# Reading substitutions in a minibinder against GDP-mannose 4,6-dehydratase

The target is a bacterial GDP-mannose 4,6-dehydratase, the enzyme that begins the conversion of GDP-mannose to GDP-fucose. The site is made mostly of loops and mixes hydrophobic patches with charged side chains.

Target sequence: MSPPVALISGITGQTGAYLAHRLLQKGHKVVGGTRDASSSDRSRLKRLGVDGDLELLSLAPADFRSVIQCVRKVRPDQIYYLAGQTSVGLSFEQPFESIESIAVGTLNLLEAIRLLGEDIRFFSAGSSECFGNSLVFPLTEESPMRPVSPYAVAKCAAFWSTVNYRQAYGLFACTGILSNHESPLRPDRFVTRKIISSLRSIQAGDADKLTLGNLDIWRDWGWAPDYVEAIDLIMSADNADDYLIASGHTHSLREFLSIACRLAGLDEDQIISSDPGLYRPSELNTIELDPSKIRQQLGWSSTLPFETMVERLYHEELF

Starting binder, 65 residues: GLRTFEIFYDFAGVEYLAEEVYDVDDDDPDPEDDVFKRYIVYMDAERRARGLPAERFNVFMVVRQ

In the starting model, the binder's first two strands lie against target residues 88–92 and 189–194. Its third strand forms backbone hydrogen bonds with target T211 and G213, and its helix reaches across that same loop and target residues 273–278. Throughout, positions up to 65 belong to the binder, and higher numbers to the target.

Every effect on binding is judged from computed complexes and the rating of their interfaces, not measured. Each variant is compared with the parent sequence, meaning the best design so far.

## 1. F8V/D30E

F8, on the first strand, rests against target R189, F190, V191 and K194, while D30, in a loop, grazes target K209. The pair of substitutions is predicted to be neutral and is not kept.

V8 retains only V191 and K194, whereas the longer E30 forms a salt bridge with K209. Lost packing and a gained charge pair may offset each other, or neither may matter much.

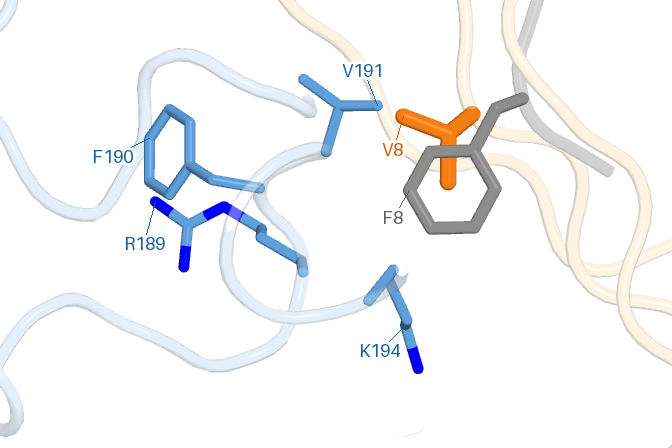
F8V beside target R189, F190, V191 and K194, with the old side chain in gray, the new one in orange and target residues in blue. Only one of the repeated predictions is pictured each time, with dashes for its possible hydrogen bonds; the description keeps to bonds found in a majority of the models.

## 2. D33M/R47L

Both positions are in the helix. D33 hydrogen-bonds to target T211 and S273, and R47 has no consistent partner. Predicted binding is much stronger, and this variant becomes the parent sequence.

M33 lies against target S274 and D275, and L47 just brushes L90. The binder also shifts, bringing its Y9 and F11 onto target L90. Replacing two charged groups with nonpolar ones may let it settle into a better fit, but neither substitution can be credited alone.

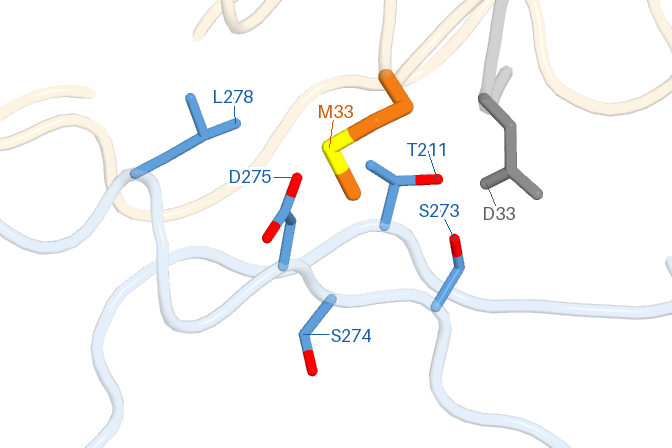
D33M with target T211, S273, S274, D275 and L278.

## 3. E32N

In the new parent sequence, helix residue E32 forms a salt bridge with target K209 and touches T211. The substitution is predicted to be tolerated, with no gain, so E32 stays.

N32 keeps the T211 contact but gives up the charge pair. That bridge seems to contribute little, as is common when water competes for both charges.

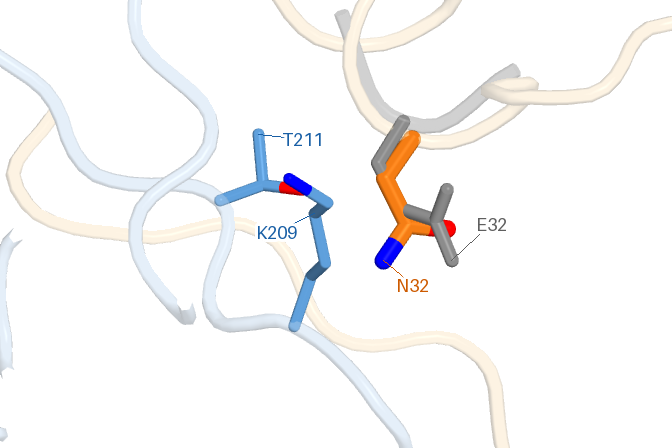
E32N next to target K209 and T211.

## 4. E55D

E55 sits in a binder loop, in glancing contact with target R280, S282 and L284. Predicted binding is essentially unchanged, and the parent sequence stands.

D55 settles against L284. Keeping the charge while removing one methylene is probably too small a change to matter at such a loosely engaged position.

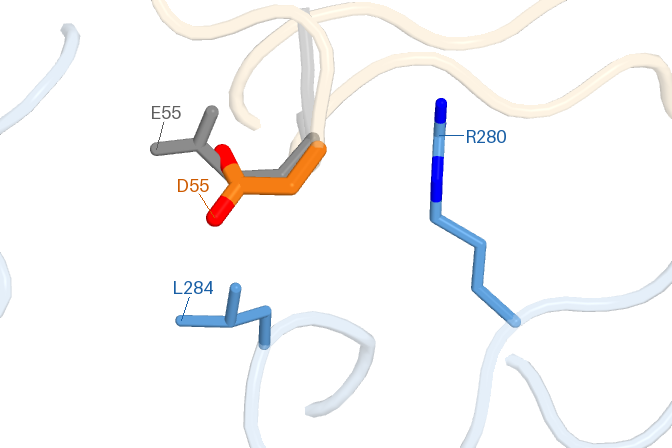
E55D near target R280 and L284.

## 5. F8W/E15G

F8 now contacts target R189, F190 and K194. E15, on the second strand, leans on F190 and hydrogen-bonds to the backbone of V191. This variant is predicted to bind far more weakly and is dropped.

W8 touches R189, V191 and K194 and hydrogen-bonds to the R189 backbone, but G15 hardly reaches R189. Binder Y9 and F11 also lose target L90. Glycine removes a side-chain hydrogen bond and tends to destabilize strands, which makes it a plausible cause, although the bulky tryptophan may share the blame.

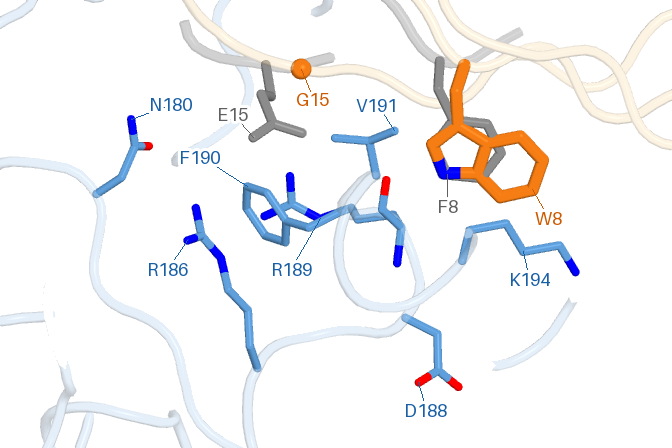
F8W/E15G among target residues including R189, F190, V191 and K194.

## 6. F36M

From the helix, F36 contacts target G213 and L278. The substitution is predicted to be advantageous, and M36 joins the parent sequence.

Methionine keeps both partners and adds T211 and L212. Elsewhere, binder Y16 gains contact with target V88, K37 with D275, and I40 with L278. A flexible chain probably follows this loop more closely than a rigid ring does, letting the helix sit more snugly.

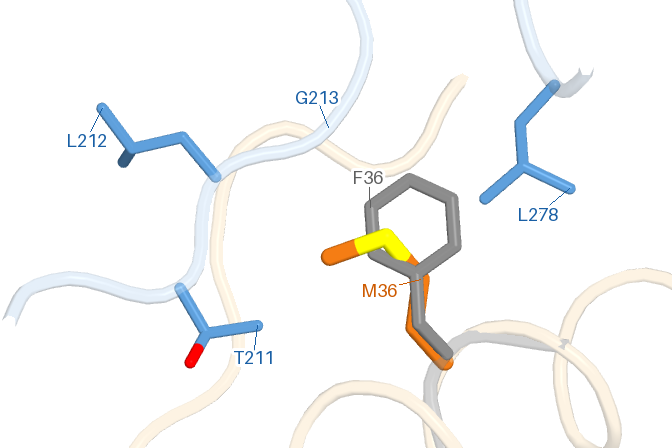
F36M against target T211, L212, G213 and L278.

## 7. L17H/M36I

L17, on the second strand, touches target R189, while M36 spans T211, L212, G213 and L278. Together the substitutions are expected neither to help nor to hurt, and they are not carried forward.

H17 stays against R189 and makes a backbone hydrogen bond with target V88. I36 holds only T211 and L212, the contacts that methionine added over phenylalanine. These may be the ones that matter most, though H17 could be masking a loss.

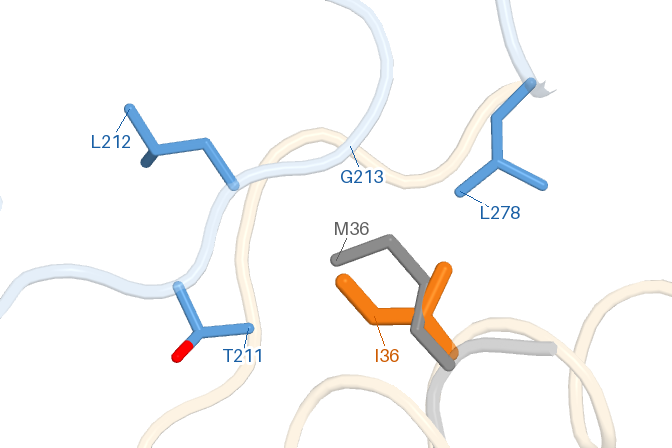
M36I with target T211, L212, G213 and L278.

## 8. Y9W/E15Y

Y9, on the first strand, rests on target L90. E15 contacts F190 and makes hydrogen bonds with R189 and the V191 backbone. The combination is predicted to be severely damaging, so the parent sequence is retained.

W9 still meets L90. Y15 lies against N180 and F190 but makes neither hydrogen bond. As with glycine here, a large drop accompanies loss of the bond to V191. This points to position 15, although both variants carry a second substitution.

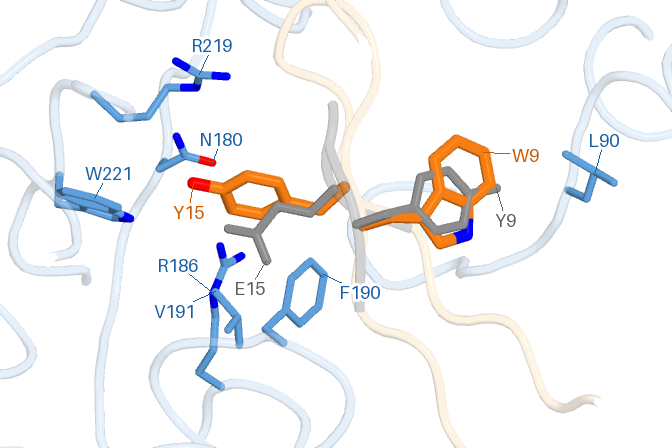
Y9W/E15Y with target residues including L90, N180, F190 and V191.

## 9. D44E

Helix residue D44 forms a salt bridge with target R280. Lengthening it is predicted to be neutral, and D44 remains.

E44 makes the same bridge. The long, flexible arginine can presumably accommodate either acid.

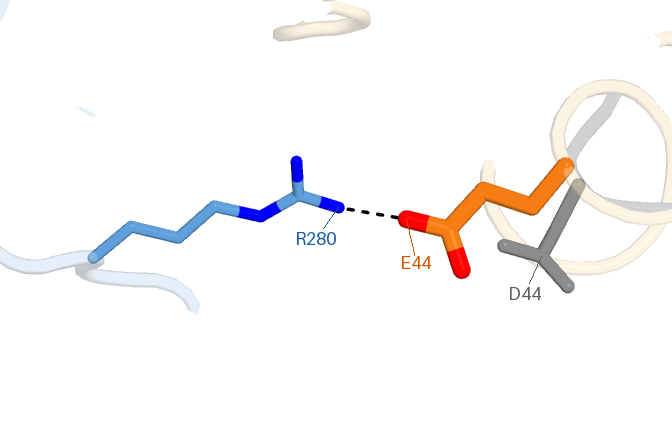
D44E facing target R280.

## 10. E15Q

Here E15, with its contacts to target R189, F190 and V191, is changed alone. Glutamine is predicted to be tolerated but offers no advantage, so it is not adopted.

Q15 loses the bond to R189 yet preserves the F190 packing and the hydrogen bond to the V191 backbone. Set beside glycine and tyrosine, this suggests that reach and hydrogen bonding matter more here than negative charge.

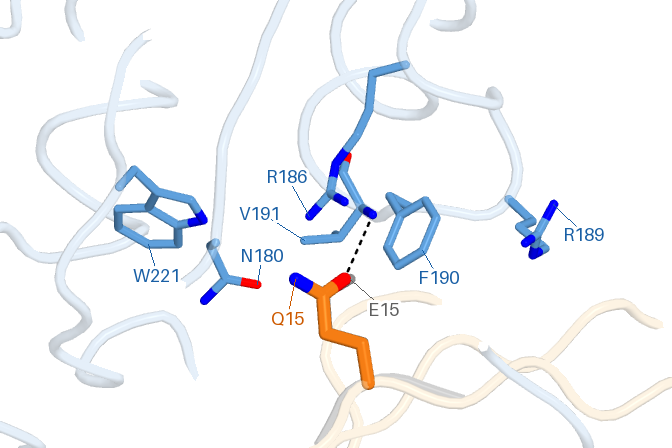
E15Q among target residues including R189, F190 and V191.

## 11. F60H

F60, on the third strand, sits against target V191, I217 and L253, and its backbone pairs with G213. The variant is predicted to bind about as tightly as the parent sequence, which stays in place.

H60 loses I217 but keeps the rest. A smaller, more polar ring apparently suffices while the backbone pairing holds.

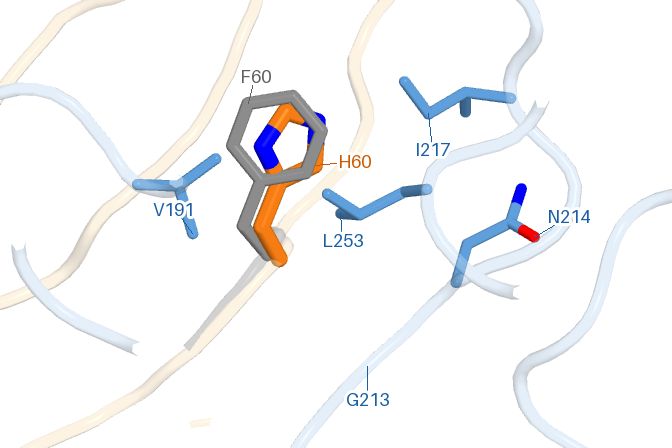
F60H with target V191, G213, N214, I217 and L253.

## 12. G13R/Y16N

G13, in the loop between the first two strands, lies just within reach of target R219 and I287. Y16, on the second strand, covers V88, G89 and L90. This pair is predicted to be strongly deleterious and is discarded.

The variant cannot be placed reliably on the target, so contacts cannot explain the result. Arginine may strain a turn suited to glycine, asparagine may be too small to replace the ring, or both.

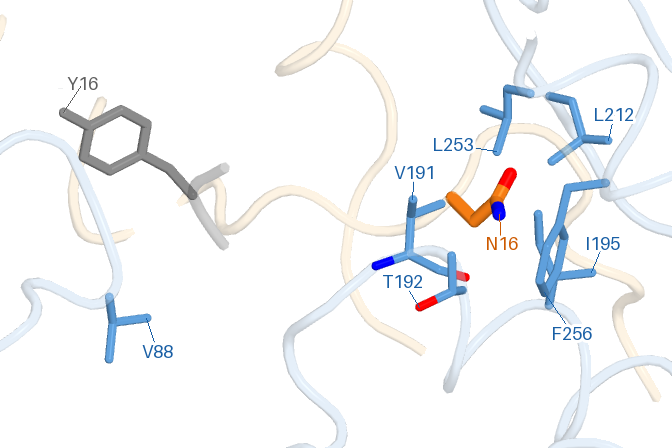
Y16N, with the variant overlaid on the parent's pose, shown with target residues including V88, V191, I195 and L212.

## 13. Y16F/N58H

Y16 lies across target V88, G89 and L90. N58, on the third strand, hydrogen-bonds to N214 and N285 and touches I217. Predicted binding is about the same, and neither substitution is kept.

F16 preserves the tyrosine's contacts, suggesting that the hydroxyl is dispensable. H58 retains only I217, so the asparagine's hydrogen bonds may bring little net benefit.

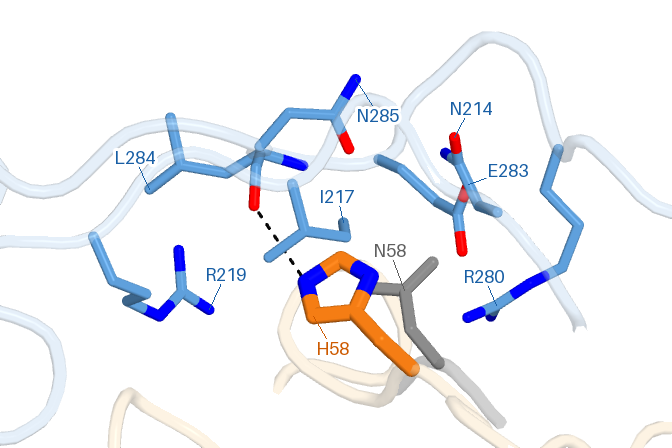
N58H near target residues including N214, I217 and N285.

## 14. L17Q

L17 rests against target R189. The substitution is expected to make little difference, and leucine stays.

Q17 keeps that contact and adds backbone hydrogen bonds with target V88 and G89, without improving the ranking. Leucine, histidine and glutamine all reach R189, so this position appears permissive.

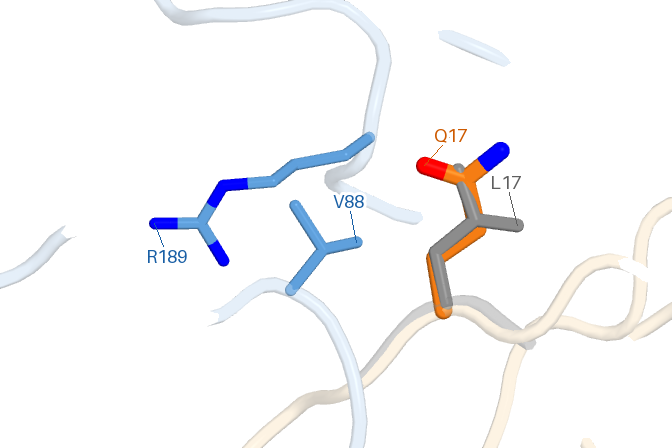
L17Q beside target V88 and R189.

## 15. D10V/P29A

D10, on the first strand, forms a salt bridge with target R219, and loop residue P29 skims K209. The variant is predicted to bind more weakly and is set aside.

V10 only brushes I217 and N285, and A29 remains peripheral. The binder shifts: its E15 takes over the bridge to R219 but leaves F190 and V191, and its F11 loses V148. Removing D10 may draw E15 away from a useful position, though the loss of proline's rigidity could also contribute.

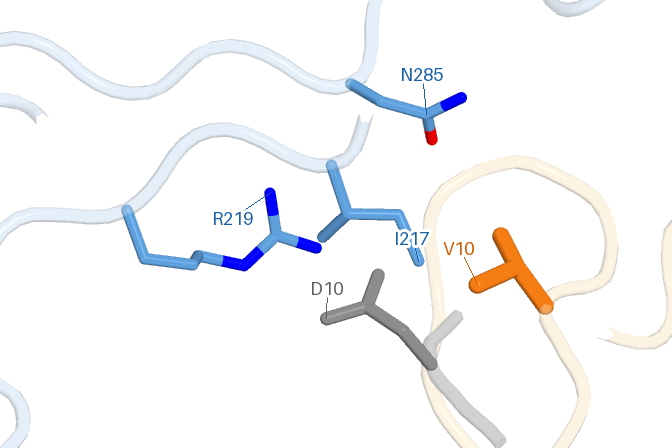
D10V with target I217, R219 and N285.

## The resulting design and what the target asks for

The best design is variant 6, which carries D33M/F36M/R47L relative to the start. It is predicted to bind much more tightly than the starting binder, and its interface is modelled with confidence.

Final sequence: GLRTFEIFYDFAGVEYLAEEVYDVDDDDPDPEMDVMKRYIVYMDAELRARGLPAERFNVFMVVRQ

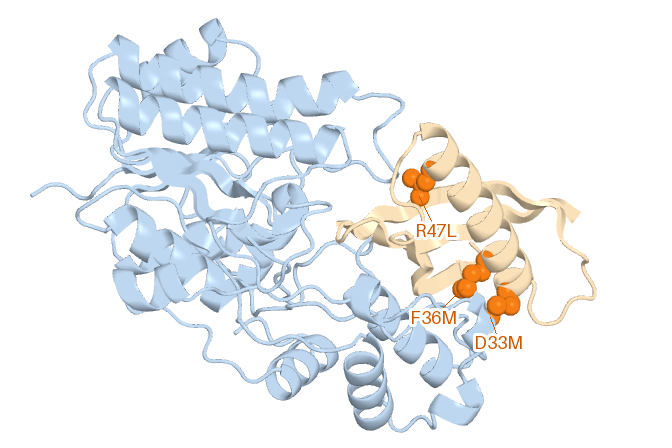
The final complex, with the target in pale blue, the binder in pale orange and the side chains that differ from the start as orange spheres.

The predictions favor flexible, nonpolar side chains where the binder's helix meets target residues 211–213 and 274–278. Methionine at position 36 has the most direct support, while M33 and L47 are supported only as a pair. Alongside them, binder residues 59–62 pair with the target's backbone, and M61, which is never varied, sits among target V191, K194, I195 and L212.

On the first two strands, the models favor glutamate or glutamine at position 15 to reach the target's V191 backbone. Paired substitutions also suggest keeping an aromatic ring at 16 over target residues 88–90, glycine at 13, and an acid at 10 facing target R219. Binder positions 17, 32, 44, 55 and 60 accept the replacements tried, with no predicted gain.

The changes to avoid are those found in variants with weaker predicted binding, chiefly glycine or a bulky ring at 15, loss of the ring at 16 together with the glycine at 13, and loss of the acid at 10 together with the proline at 29.